User: A proline sits near the start of a helix in this site on an Aerococcaceae iron chaperone, and I have a 77-residue minibinder to set against it.

Target: MQAYIQELQNPIQAQQLQQIYDLIQTEFPKLEYAVKWNQPMFLDHGTYIIGFSVSKHYVNVAPEIATMEHFAAEIQARQYATTKNYLKLGATDTVDLDLIRRMIAFNIEEKKDYQKFWR

Starting binder: NENRLLIKKLKELFKKLKAAPTIKEALKYYQEIAEIYKKARQKKNTYLETVAYFYIQKAEKYILKRFKREKRERKRQ

Predicted starting complex, target first:
């Protein structure tokens, strides 16, 4: 994950991802790092928990559709841009680390007995 | 008034951003500028929003130029 961040060409996006990675390292050290489809992601017992990508204008946070739906009202209240699959962090957005923490914790609990990679 | 104080704060934050010892520290000041911008937008304070957006653009240009310069200097070493 650190190598992925260090290769980013946008220092604002690099810092946004660094904040999220620091959270994961500190509070979720058991998550397994993987790169699939050129995208960094974190797994628990082989199942997908959360992943990331960057575009020109956004850091995309992908916690699966079900988690986007579960936190939809809170995401809307913070006025983040979204798709069905992504929470999108623009350059002027503050990274809501508490929301991301709760998304990760929710996915770990919801998928603790889950056997497939995706929901 | 409130706008005058916040515009003074924007100027101070941009000066601190340019004087920051590292890009990481400059980005902390960038986020403070961004918070003023987002609050002005949320409150529909168009004048403050426009001034804050001007400082966002200046800060982004400065940070990107500094980032590229520091990468180039690391390659020389």
């Amino acid at each position: 994950m650190q190598a992925y961040i260090q290769e980013l060409q946008n220092p604002i996006q690099a810092q946004q991802l660094q904040q999220i990675y620091d959270l994961i390292q500190t509070e979720f050290p058991k998550l397994e790092y993987a790169v699939k489809w050129n995208q960094p992601m974190f797994l628990d017992h082989g199942t997908y928990i959360i992943g990331f990508s960057v575009s020109k204008h956004y850091v995309n946070v992908a916690p699966e559709i079900a988690t986007m739906e579960h936190f939809a009202a809170e995401i809307q209240a913070r006025q983040y841009a979204t798709t069905k699959n992504y929470l999108k962090l623009g350059a002027t957005d503050t990274v809501d680390l508490d929301l991301i923490r709760r998304m990760i914790a929710f996915n770990i609990e919801e998928k603790k007995d889950y056997q497939k990679f995706w929901r | 008034n409130e706008n005058r104080l916040l515009i003074k704060k924007l100027k101070e934050l941009f000066k601190k951003l340019k004087a920051a010892p590292t890009i990481k520290e400059a980005l902390k000041y960038y986020q403070e500028i961004a918070e003023i911008y987002k609050k002005a937008r949320q409150k529909k304070n168009t004048y403050l929003e426009t001034v804050a957006y001007f400082y966002i653009q200046k800060a982004e240009k400065y940070i990107l130029k500094r980032f590229k310069r520091e990468k180039r200097e690391r390659k020389r070493q």

How do they meet?

Expert: The binder's helix 3 covers that proline, target Pro11, and its neighbours Gln9 and Ile12. Helix 2 spans target Ile12, Gln15 and the loop from Ala91 to Thr94. All structures and binding effects here are computed predictions, not measurements.

User: Does the binder mutation Tyr37His make a weaker or stronger partner?

Expert: Weaker, by prediction, so the starting design remains our baseline. Tyr37, on helix 2, only grazes target Thr92, and histidine makes no lasting contact. Binder Glu35 also loses its hydrogen bond to target Thr94, and Lys38 its hold on Thr92, suggesting that the larger ring supports its neighbours.

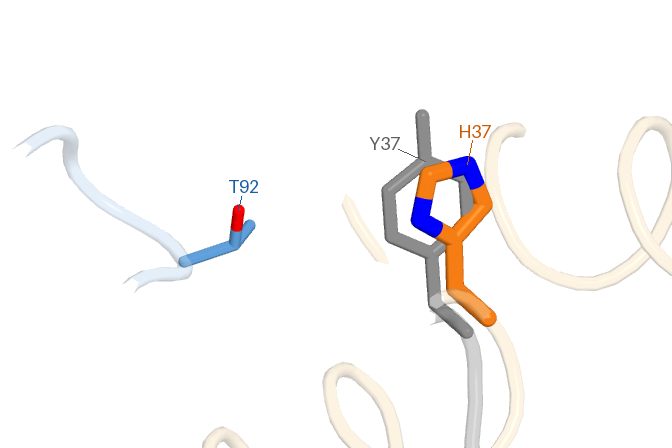
Tyr37His beside target Thr92, with the old side chain gray, the new one orange and the target blue. Here and below, any dashes link polar atoms that lie close in one sampled model; some don't hold up in repeat predictions, and the text doesn't count them.

User: Should we expect Glu60Ile to improve the binder?

Expert: No, expect little change, and the baseline stays. Either side chain rests against target Ile12 from helix 3. Binder Tyr37 and Leu64 gain packing, while Lys38 loses its bond to the target's Thr92 backbone, so the effects may cancel.

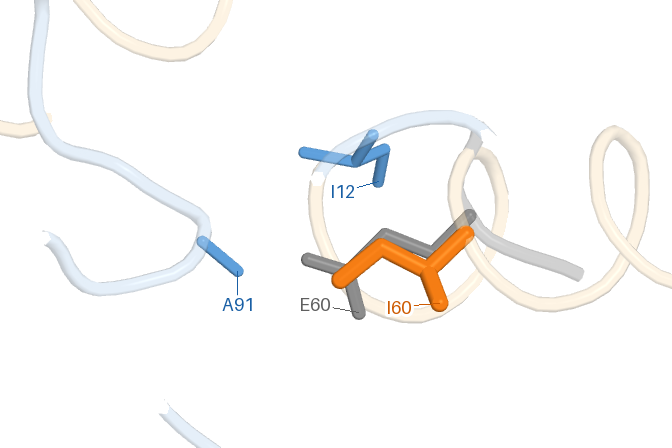
Glu60Ile with target Ile12 and Ala91.

User: After Glu35Asn and Phe67Met, does the binder attach better?

Expert: No, it is predicted to attach far less well, and both are dropped. In the baseline, Glu35 bonds to target Thr94 and Phe67 covers target Gln9 and Pro11. The variant cannot be placed reliably, so contacts cannot say which mutation is responsible.

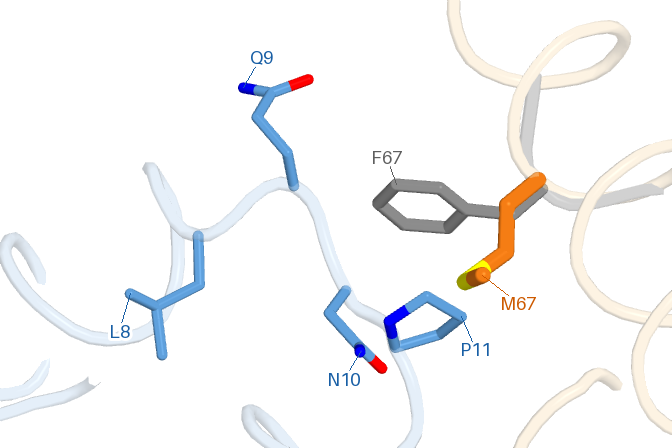
Phe67Met, overlaid on the baseline pose, with target Leu8 through Pro11.

User: Should I worry about binding with Glu35Leu and Glu60Asp?

Expert: Yes, predicted binding worsens greatly, so neither is kept. Leucine cannot make Glu35's bond to target Thr94, and aspartate has less reach toward target Ile12. Either could matter, but this variant has no dependable bound structure to inspect.

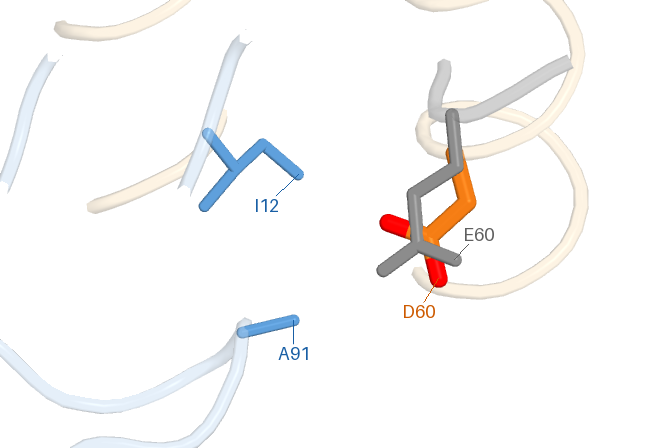
Glu60Asp with target Ile12 and Ala91.

User: Would Phe67Tyr hurt how the binder sticks?

Expert: No, it is expected to help, and it enters the baseline. The helix 3 ring still lies against target Gln9 and Pro11, and now hydrogen-bonds to the backbone of target Leu8. The added hydroxyl probably supplies a polar anchor while preserving the favourable pairing of aromatic ring and proline.

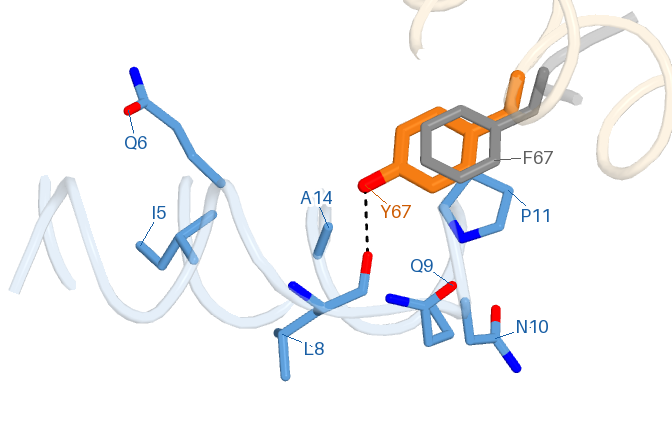
Phe67Tyr among target residues including Leu8, Gln9 and Pro11.

User: Classify Tyr37His with Lys38Arg: affinity-enhancing, affinity-reducing or neutral?

Expert: Affinity-reducing in the prediction, so the baseline holds. His37 again loses the light touch on target Thr92. Arg38 keeps lysine's bond to that residue's backbone but not its packing, and binder Glu35 lets go of target Thr94. Histidine is the likelier culprit, since it also hurts alone.

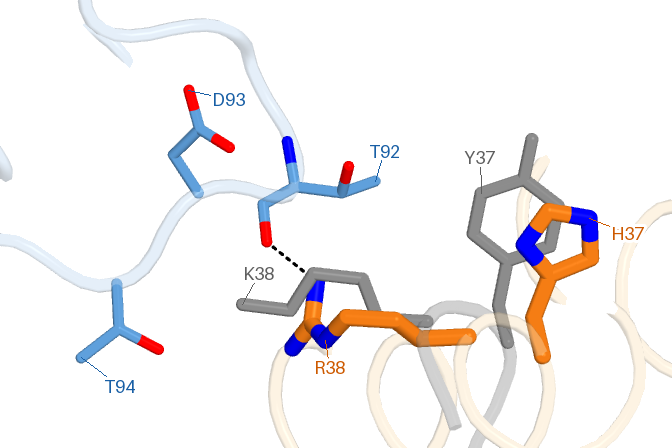
Tyr37His and Lys38Arg by target Thr92, Asp93 and Thr94.

User: Is the variant with Asn1Met, Lys38Arg and Leu64Ile a weaker or stronger partner?

Expert: Stronger, as modelled, and all three carry forward. On helix 3, Leu64 only brushes target Gln9 and Pro11, whereas Ile64 settles against Asn10. Arg38 retains the backbone bond to target Thr92, and binder position 1 makes no stable contact either way.

Elsewhere, binder Leu27 reaches target Pro11, while binder Tyr30 and Gln31 bond to the target's Ala91 backbone and Gln15, respectively. The bonds from binder Glu35 and Tyr67 disappear. The interface seems to resettle, and no single mutation can take the credit.

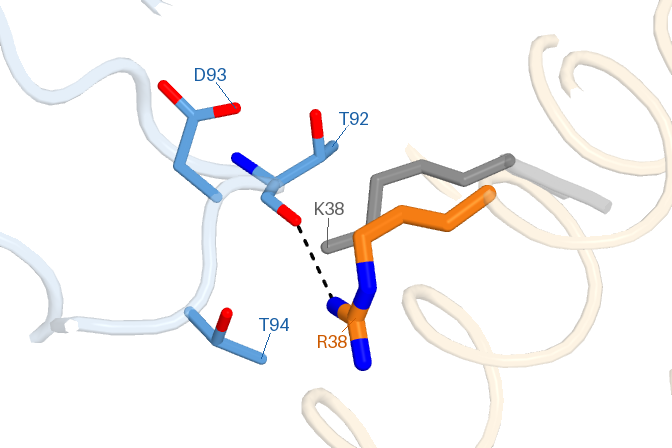
Lys38Arg with target Thr92, Asp93 and Thr94.

User: If the next step introduces Ala34Leu, Glu60Gln and Ile64Val, should the binder improve?

Expert: No, expect a large decline, and none is kept. Leu34 still meets target Thr92 and Gln60 still meets target Ile12, but Val64 only skims target Asn10 and its neighbours. Binder Leu27 and Tyr30 lose packing against target Pro11 and Ala91, respectively. Extra bulk at 34 or lost bulk at 64 could be unsettling the fit.

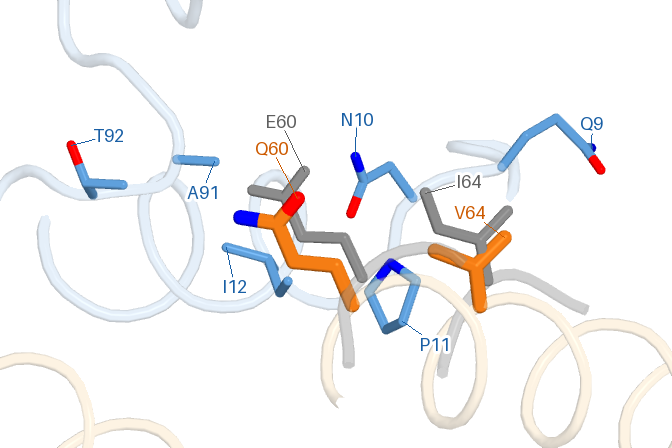
Ile64Val and Glu60Gln with target Gln9 through Ile12, Ala91 and Thr92.

User: Does the binder attach better after Ile64Ala alone?

Expert: No, predicted attachment is much poorer, so Ile64 stays. Alanine gives up target Asn10 and scarcely reaches Pro11. Binder Leu27 loses target Pro11 and binder Gln31 loses target Gln15, although Tyr67 regains its backbone bond. Isoleucine's bulk apparently helps seat the wider interface.

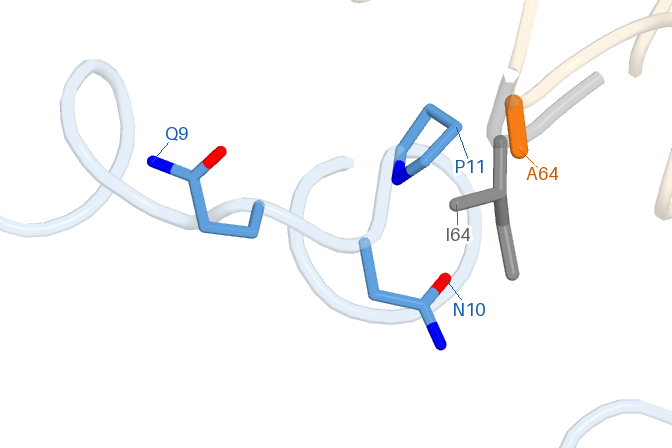
Ile64Ala with target Gln9, Asn10 and Pro11.

User: Are Tyr30Trp, Ile56Val and Glu60Ala together any cause for worry?

Expert: No, computed binding is about the same, and the baseline is unchanged. On helix 2, Trp30 keeps target Ile12 and Ala91 and adds Thr92, but lacks tyrosine's bond to the Ala91 backbone. Val56 touches target Thr92 as isoleucine does, while Ala60 hardly reaches target Ile12. The bigger ring may offset the smaller side chains.

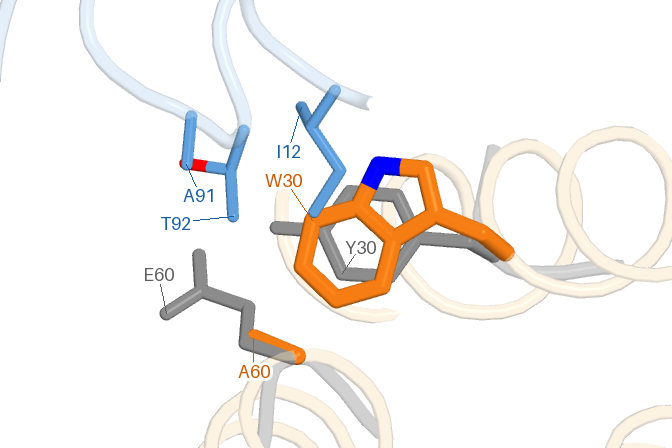
Tyr30Trp and Glu60Ala with target Ile12, Ala91 and Thr92.

User: Would Tyr30Phe with Ile56Val hurt binding?

Expert: No, the pair is predicted to help, and both join the baseline. Phe30 stays against target Ile12 and Ala91 without the backbone bond, and Val56, on helix 3, stays against target Thr92. This largely nonpolar patch may suit a ring with no hydroxyl to bury, but the contacts neither explain the gain nor separate the mutations.

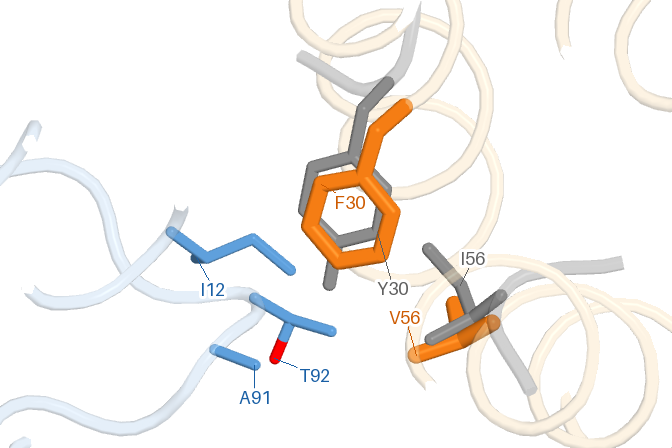
Tyr30Phe and Ile56Val with target Ile12, Ala91 and Thr92.

User: How would you classify the effect of Leu27Phe with Arg38Phe on affinity?

Expert: Strongly affinity-reducing, by prediction, so both are discarded. In the baseline, Leu27 nestles among target Pro11, Ile12 and Gln15, and Arg38 bonds to the target's Thr92 backbone. No trustworthy placement emerges for the variant. A ring might crowd the first spot, and phenylalanine's side chain cannot donate the bond at the second.

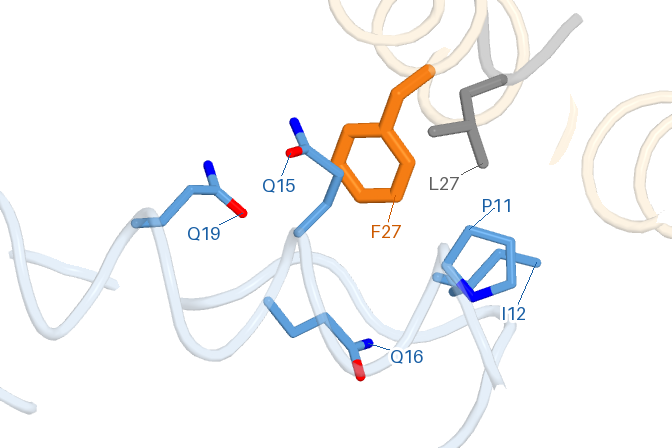
Leu27Phe with target Pro11, Ile12, Gln15, Gln16 and Gln19.

User: Is the Gln42Ala variant a weaker or stronger partner?

Expert: Apparently neither, as modelled, so Gln42 remains. Neither side chain at this helix 2 position holds a contact with the target, which probably explains the indifference.

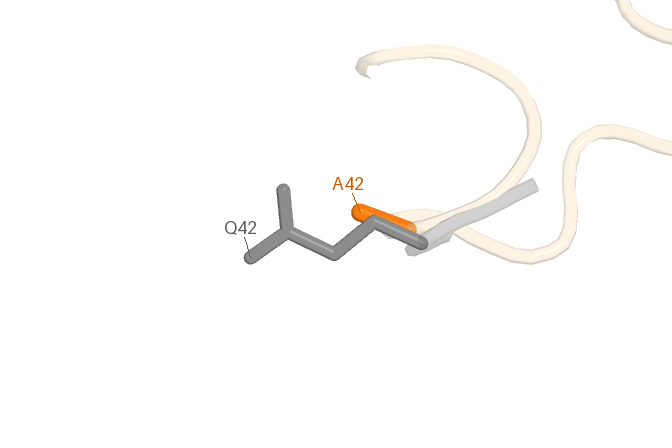
Gln42Ala, with no target residue near enough to draw.

User: Should we expect improvement from Ile64Val with Lys68Pro?

Expert: No, expect a steep decline, and the baseline stands. Val64 still meets target Asn10, but Pro68 nearly loses lysine's contact with target Gln9, and binder Tyr67 comes off Gln9 and Pro11. Proline lacks the backbone hydrogen a helix needs and may distort helix 3, though valine could contribute too.

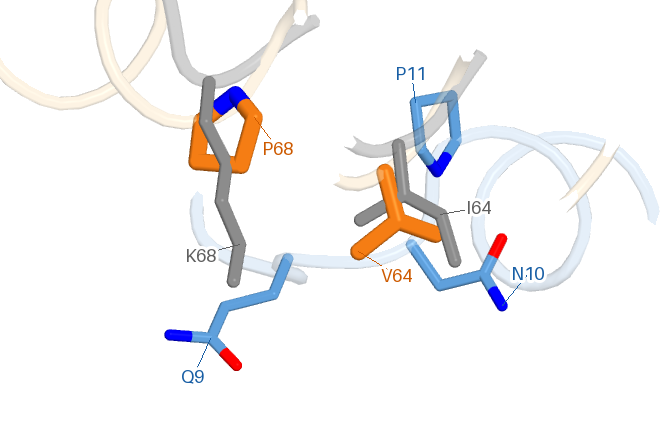
Ile64Val and Lys68Pro with target Gln9, Asn10 and Pro11.

User: After Phe30Thr and Glu60Asp, is attachment better than before?

Expert: No, it is computed to be far worse, and this step is dropped. Thr30 loses the ring's packing against target Ile12 and Ala91, only grazing Ile12. Asp60 also recedes from Ile12 and lacks the bond that Glu60 makes to target Asn10 in this baseline. Binder Arg38, Ile63 and Tyr67 gain contacts, but these seem not to compensate for shortening both side chains.

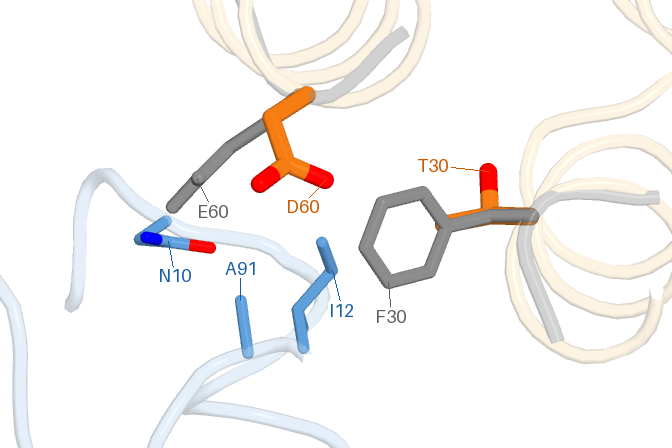
Phe30Thr and Glu60Asp with target Asn10, Ile12 and Ala91.

User: Need I worry about Ile23Leu with Lys71Tyr?

Expert: Yes, binding is predicted to worsen sharply, so neither is adopted. Leu23, on helix 2, sits more firmly against target Pro11 than isoleucine does. But Tyr71, on helix 3, trades lysine's bonds to the target's Gln6 and Leu8 backbone for a bond to Glu7, and binder Lys68 loses target Gln9. Lysine's flexible, charged tip may suit those backbone carbonyls better, although the mutation is not isolated.

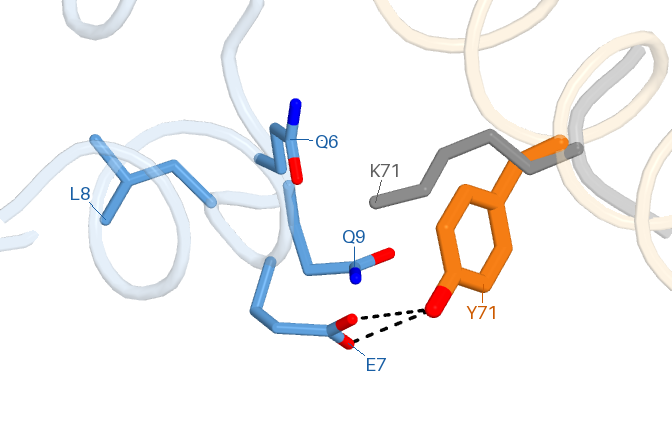
Lys71Tyr with target Gln6 through Gln9.

User: Which design comes out best overall?

Expert: The one carrying Asn1Met, Tyr30Phe, Lys38Arg, Ile56Val, Leu64Ile and Phe67Tyr. It is predicted to be far better than the start, with a confidently modelled interface.

Final binder: MENRLLIKKLKELFKKLKAAPTIKEALKYFQEIAEIYRKARQKKNTYLETVAYFYVQKAEKYIIKRYKREKRERKRQ

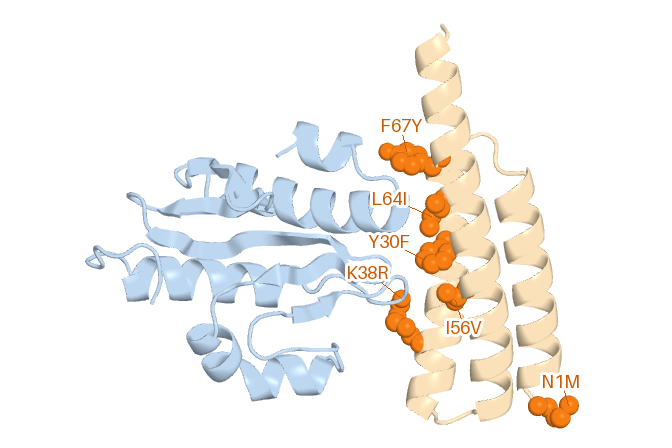
The final complex, with the target pale blue, the binder pale orange and side chains that differ from the start as orange spheres.

User: What does this target want from a binder?

Expert: The predictions favor close packing around target Asn10, Pro11 and Ile12, supplied by binder Leu27, Phe30, Ile63, Ile64 and Tyr67. Single mutations give the clearest lessons: tyrosine over phenylalanine at 67, even though its backbone bond does not persist, isoleucine over alanine at 64, and tyrosine over histidine at 37.

At target Thr92, the favored design packs binder Ala34, Tyr37 and Val56, with a long hydrogen-bond donor at 38. Binder Gln31, Glu60 and Lys71 add polar links to target Gln15, Asn10 and the Gln6 and Leu8 backbone, respectively, although position 60 tolerates isoleucine in the starting design.

With less certainty, because these mutations come in combinations, the predictions argue against bulkier residues at binder positions 27 and 34, threonine at 30, asparagine or leucine at 35, aspartate at 60, aromatic rings at 38 and 71, and proline within helix 3.